# Fitting a nanobody to ribosome-binding factor A

How can a binder grip a surface where greasy side chains lie among charges and exposed backbone? It must cover the nonpolar patches while offering hydrogen bonds to the polar groups it shields from water. Bacterial ribosome-binding factor A poses this problem across strands, loops and helices. All structures here are predicted, and the outcomes are computed from them rather than measured.

Target: MLDYKRTDRIGALMQREISDILQRQIKDPRVGFCTVTHVEVSNDLRHAKVRVSIMGDENQRQNSMAGLKNAAGFIRREIGQRLSLRYTPEIRFIRDKSVDYILTVDKLLKEIETEYGKGARVKKLY

Starting nanobody: QVQLVESGGGLVQAGGSLRLSCAASGSISSKWIAGWYRQAPGKERELVAAITSNGRTAYADSVKGRFTISRDNAKNTVYLQMNSLKPEDTAVYYCNFQDGGNVFIINDPDAYWGKGTPVTVSS

Modelled complex:
């Protein structure tokens, strides 16, 4: 059975929701200037690699990564609630050096935004 | 609704300075955050500088030490002081406002955007 479309859609939804959680709910001052560039969800839906691009000097980048690691449990709980997942993937943040500071357009993220609107919870992908 | 008015662009000689302004009007919280992006012809739009609600800043490596972002909370205005300008700084500059947060999101789909102000740096 082909699960890659399902994992890709879940990854894109997580990218949208993690970005919103970072902007509106994270209070750790080490996390200030970032974007989620990609979320790769494992085929068994148990793990998610969250790629982030971080603006700042190397010290600011290291501090932001530490703040993101500290917030991973909170973000995982919020994702589970927002997406109504039976099992929420464990989240690991990975720095994405290749797309720092570039405003890019994710084709799949655009598809989800047009289908479900900004901030909408998506239950049918679950 | 939030409306953004940009000003301060134009033509300048290399080594010169410009100060960009972007004022937000309408319903915006006191905890707004802002950034400046630029887009050169044929290139992707890139984040140049950003400032949080409590005044923390970050800069792209290409402008660090030459550009300074600042804010005036009473006027809901963000500024970009651009010094030691180079021809490579030629671009359309856009301000970006994000309401109600402490973390600047580089690709925030809910952000407000200015219409852009052209900056040309001649050699």

Numbering runs sequentially along each chain, without an antibody scheme. Each trial mutates the baseline, the best design so far.

## Trial 1: D99K/I106V

What follows from reversing a charge and shortening an isoleucine in the binding loop CDR3?

Prediction: The modelled interface holds level, and neither mutation is kept. K99 loses D99's backbone hydrogen bond to target R24. V106 still touches target T35 but loses the backbone bond to target C34, and the pose shifts. The contacts do not explain why these losses cost so little.

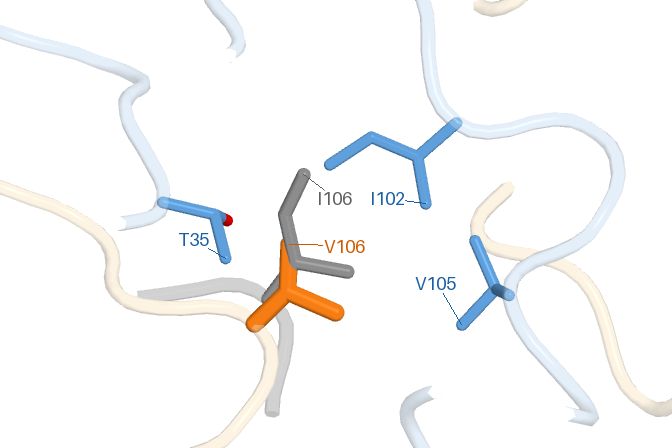
I106V near target T35, I102 and V105, with the old binder overlaid on the new pose (old side chain gray, new orange, target blue). In every panel, a dashed line is a polar contact in that particular model; only those that persist from model to model count as bonds in the text.

## Trial 2: N102F

What does an aromatic ring do in place of a CDR3 amide?

Prediction: Predicted affinity stays about the same, so N102 remains. Asparagine only grazes the target, whereas phenylalanine rests against target K27. Binder V103 meanwhile loses contact with target G32, which may offset any gain.

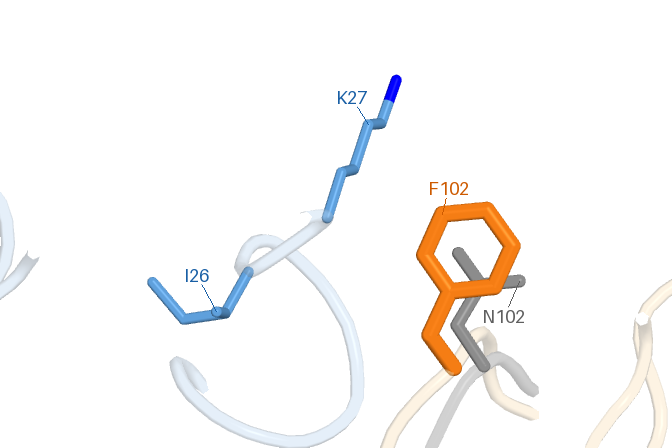
N102F beside target I26 and K27.

## Trial 3: A50M/T52I

How does CDR2 respond to two larger, nonpolar side chains?

Prediction: The modelled interface deteriorates, and the baseline stands. Binder A50 and T52 both lie against target F33. The variant cannot be placed reliably, so its contacts are unknown. Crowding around the ring is plausible, but neither mutation is tested alone.

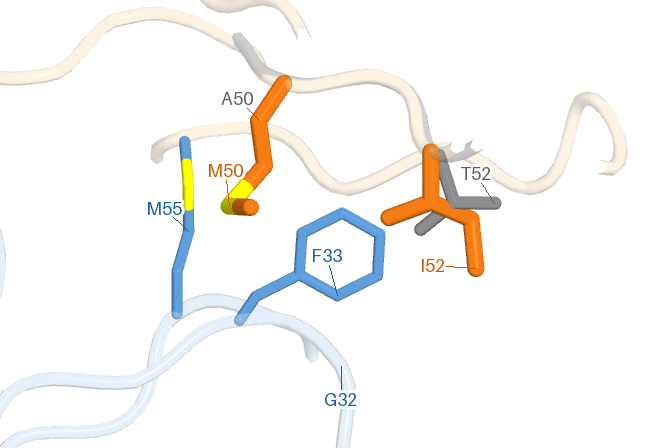
A50M/T52I overlaid on the earlier pose, with target G32, F33 and M55.

## Trial 4: R56N

What if a CDR2 arginine becomes a short, neutral amide?

Prediction: There is little change in predicted affinity, and R56 stays. Asparagine keeps the contact with target F33 but gives up a hydrogen bond to the backbone of target P29, suggesting that this bond from position 56 is dispensable.

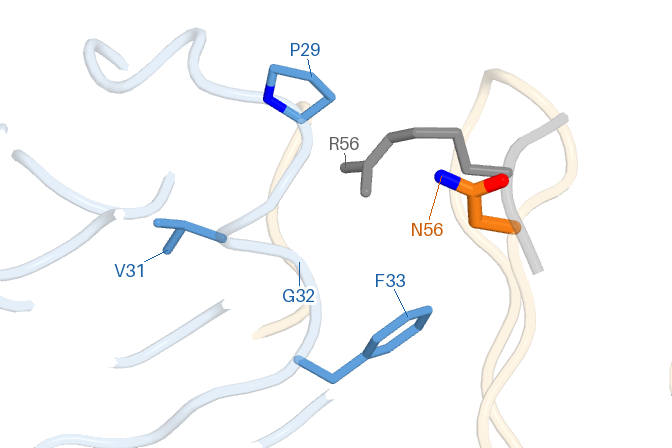
R56N with target P29, V31, G32 and F33.

## Trial 5: A50L/N107S

What comes of enlarging a CDR2 residue while shrinking one in CDR3?

Prediction: Predicted affinity falls sharply, and both mutations are dropped. In the baseline, A50 sits against target F33, while N107 only brushes the target. No dependable pose emerges for the variant. Position 50 may lack room for leucine or methionine, although each is tried alongside another mutation.

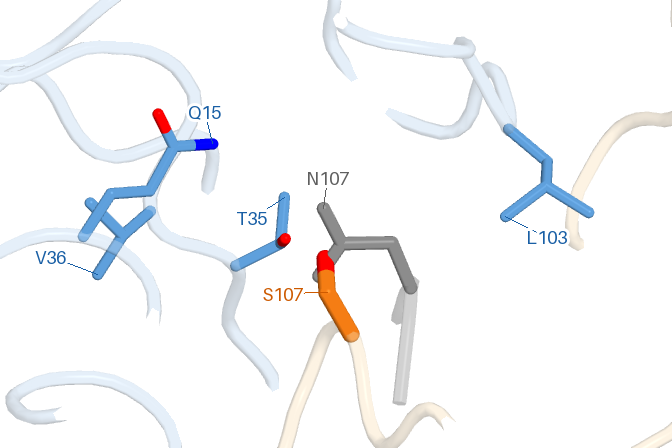
N107S overlaid on the earlier pose, near target Q15, T35, V36 and L103.

## Trial 6: K31T/T52R

What happens when CDR1 loses a positive charge and CDR2 gains one?

Prediction: The modelled interface improves, and both mutations enter the baseline. Binder position 31 makes no steady contact before or after. T52 touches target F33, while the longer R52 reaches target G32 too. Binder G100 gains a backbone hydrogen bond to target R24, and binder R56 eases away from the ring. The contacts point to T52R without isolating it.

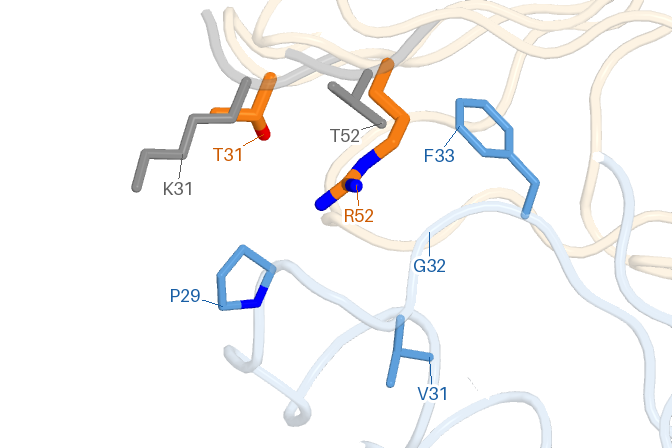
K31T/T52R, shown with target P29, V31, G32 and F33.

## Trial 7: F104M/I105K

How do a flexible methionine and a charged lysine compare with two hydrophobic CDR3 residues?

Prediction: The modelled interface deteriorates badly, leaving the baseline unchanged. Binder F104 lies against target F33 and pairs its backbone with target G32 and C34, while binder I105 touches target Q23. The variant has no reliable pose. Backbone bonds need precise alignment, which the original side chains may supply.

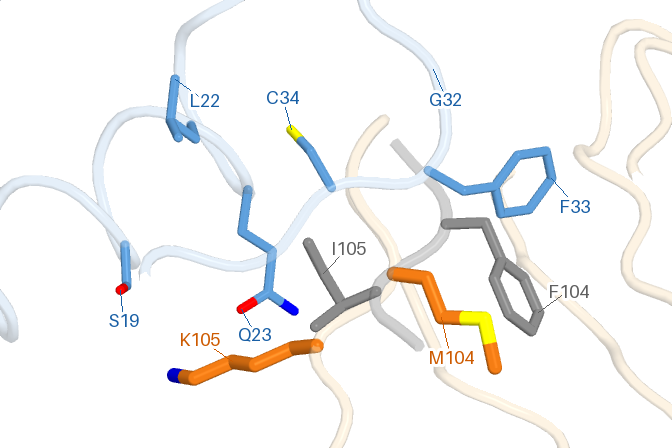
F104M/I105K among target L22, Q23, G32, F33 and C34.

## Trial 8: R56E

What does reversing the charge at binder position 56 do?

Prediction: Predicted affinity rises greatly, and R56E is carried forward. In the baseline, R56 only skims target P29 and F33. E56 settles against that ring and hydrogen-bonds to target Q60, although a salt bridge between binder K64 and target D57 disappears. A carboxylate readily accepts a hydrogen bond from glutamine, and it may also help position binder R52, which another arginine would repel.

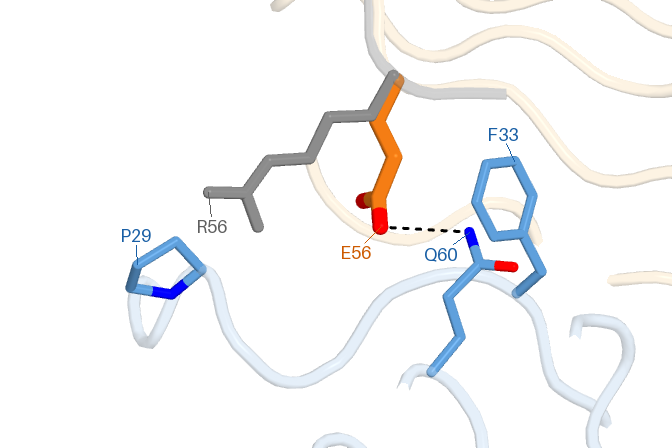
R56E with target P29, F33 and Q60, the old binder overlaid on the new pose.

## Trial 9: F104G/N107D

What if CDR3 trades a ring for glycine and an amide for an acid?

Prediction: Predicted affinity falls steeply, so neither mutation is retained. Binder F104 supplies packing and backbone bonds, whereas N107 scarcely reaches target T35. The new contacts are uncertain because no convincing pose emerges. Glycine probably removes packing and loosens the loop, but the added charge could also contribute.

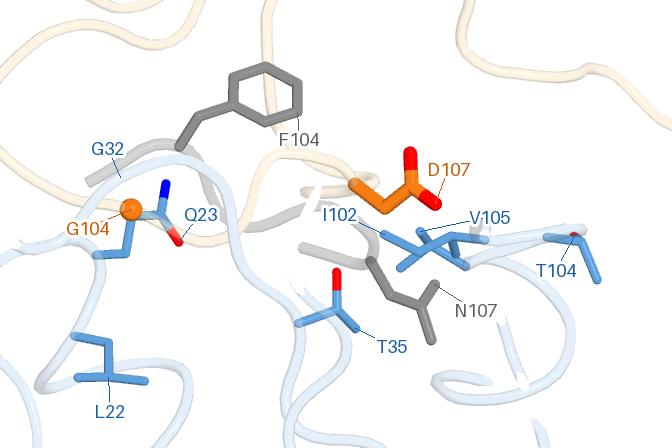
F104G/N107D with target L22, Q23, G32 and T35.

## Trial 10: I51E

How does an acid fare in place of a CDR2 isoleucine?

Prediction: The modelled interface is essentially unchanged, and I51 stays. Either residue makes only glancing contact with target F33. Neighbouring side chains in a strand tend to point opposite ways, so position 51 may face away from the target.

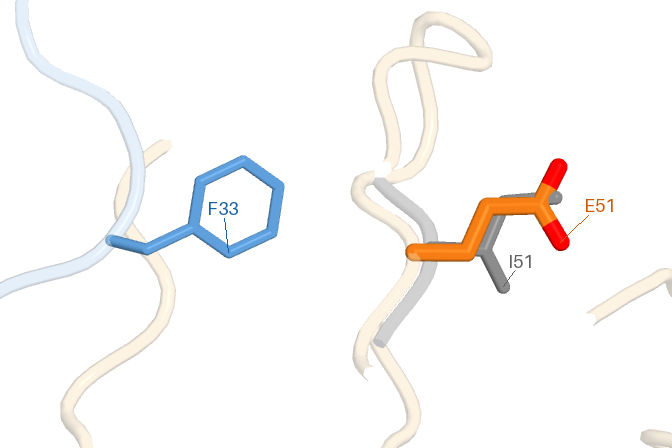
I51E near target F33.

## Trial 11: R52N/E56R

What follows when the CDR2 arginine moves from position 52 to 56, leaving an asparagine behind?

Prediction: The modelled interface deteriorates greatly, and the baseline holds. By now, binder R52 hydrogen-bonds to the backbone of target P29 and V31 and lies against target G32 and F33. N52 keeps only the ring contact. In the shifted pose, R56 bonds to target P29's backbone but loses E56's contacts with target F33 and Q60. The two arginine placements appear not to be interchangeable.

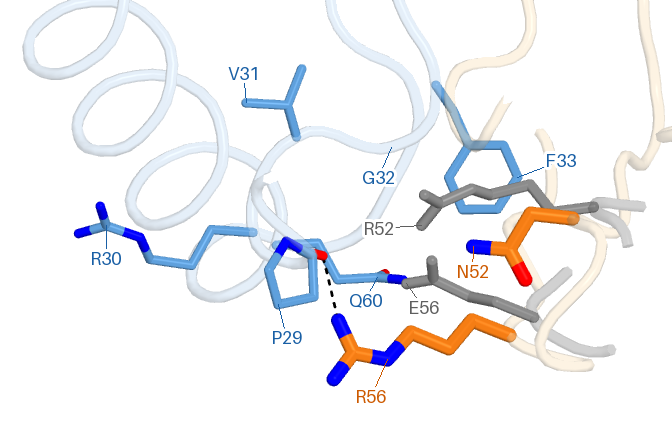
R52N/E56R with target P29, V31, G32, F33 and Q60.

## Trial 12: I33A/D108S

What results from trimming a CDR1 side chain and neutralizing a CDR3 acid?

Prediction: Predicted affinity rises, and both mutations join the baseline. Binder position 33 has no steady contact in either form, and S108 hydrogen-bonds to target Q23 just as D108 does. The pose shifts, adding packing of binder E56 against target Q60 and binder N102 against target K27, plus a bond from binder D99's backbone to target Q23. The benefit may come from this resettling, and neither mutation earns sole credit.

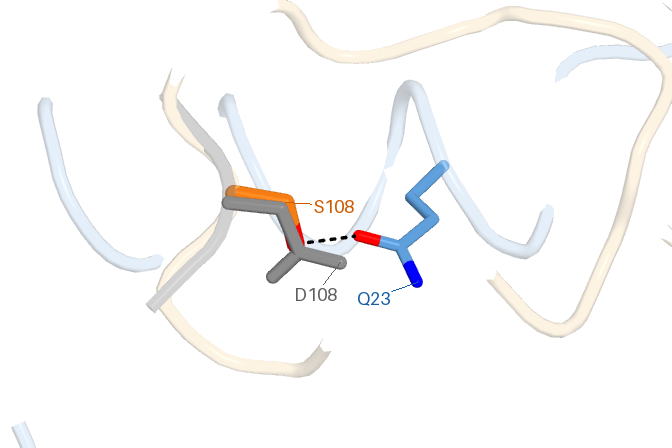
D108S beside target Q23.

## Trial 13: R52N

What does asparagine do at binder position 52 when E56 stays in place?

Prediction: Predicted affinity falls a long way, and R52 is retained. N52 touches target F33 but loses target G32 and the bonds to the backbone of target P29 and V31. Binder E56 also lets go of target Q60, and new CDR3 hydrogen bonds do not compensate. This single mutation isolates position 52, where arginine's reach and multiple hydrogen-bond donors probably suit the target loop's carbonyls.

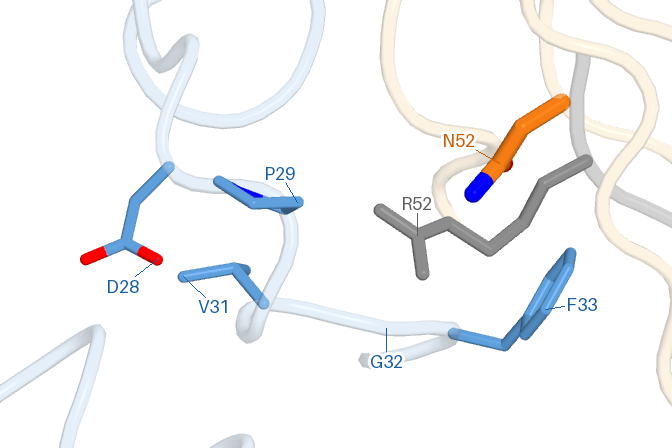
R52N with target D28, P29, V31, G32 and F33.

## Trial 14: N102D/V103I

How does CDR3 take an added negative charge and one extra carbon?

Prediction: The modelled interface deteriorates severely, and both mutations are discarded. In this baseline, N102 hydrogen-bonds to the backbone of target I26 and D28 and touches target K27, while D102 makes no steady contact. I103 keeps V103's contacts with target L22 and V31 but exchanges target I26 for G32. Aspartate lacks the amide's hydrogen-bond donor, a likely cause, though V103I may share responsibility.

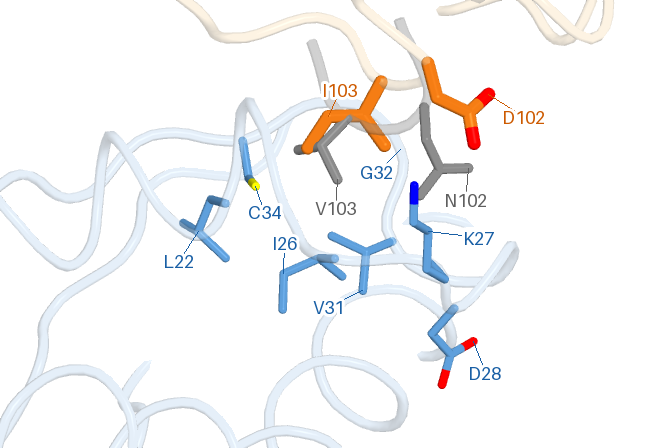
N102D/V103I among target L22, I26, K27, D28, V31 and G32.

## Trial 15: A58S/F104R

What happens when a hydroxyl enters CDR2 and an arginine enters CDR3?

Prediction: Predicted affinity falls heavily, and the baseline stays. Binder A58 rests against target F33 and M55, and binder F104 meets the same ring. The variant cannot be positioned with confidence. Burying polar groups on this greasy patch is probably costly, though the two effects cannot be separated.

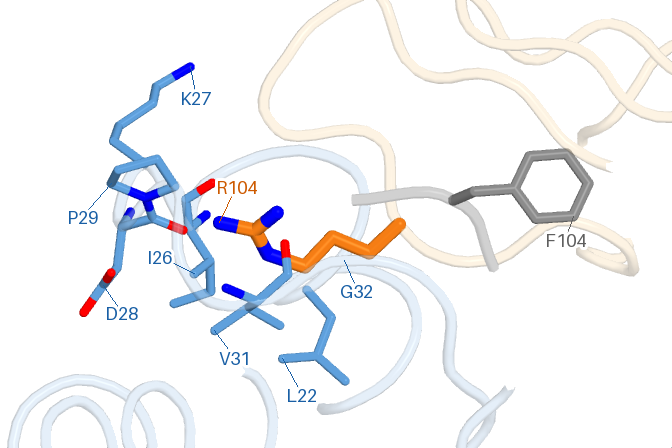
F104R overlaid on the earlier pose, near target L22, I26, P29, V31 and G32.

## The design carrying K31T/I33A/T52R/R56E/D108S

The overall best design comes from trial 12 and includes the mutations from trials 6 and 8. Its predicted affinity is far above that of the start, and its interface is modelled with confidence.

Final nanobody: QVQLVESGGGLVQAGGSLRLSCAASGSISSTWAAGWYRQAPGKERELVAAIRSNGETAYADSVKGRFTISRDNAKNTVYLQMNSLKPEDTAVYYCNFQDGGNVFIINSPDAYWGKGTPVTVSS

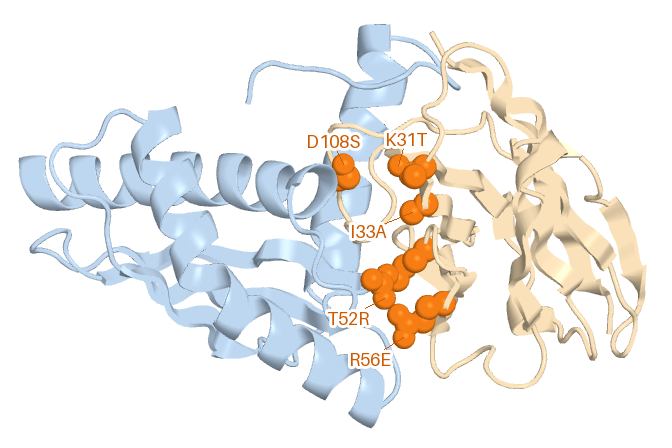
The whole final complex, with the target pale blue, the binder pale orange and side chains that differ from the start as orange spheres.

## What this target wants from a binder

The predictions favor a binder that surrounds target F33 and hydrogen-bonds to the backbone on either side. In CDR2, the clearest evidence supports a long donor, R52, for the backbone of target P29 and V31, and an acceptor, E56, for target Q60. Small, nonpolar A50 and A58 fit beside the ring.

In CDR3, the favored arrangement has aromatic F104 and hydrophobic I106 pairing their backbones with the target strand, while V103 and I105 cover target L22. The N102 amide bonds to the target loop's backbone, and polar S108 meets target Q23.

The predictions argue against shortening binder R52 to asparagine or pairing it with arginine at 56. With less certainty, because these mutations come in pairs, they also disfavor replacing binder F104 or adding bulk at 50, polarity at 58, an acid at 102 or lysine at 105.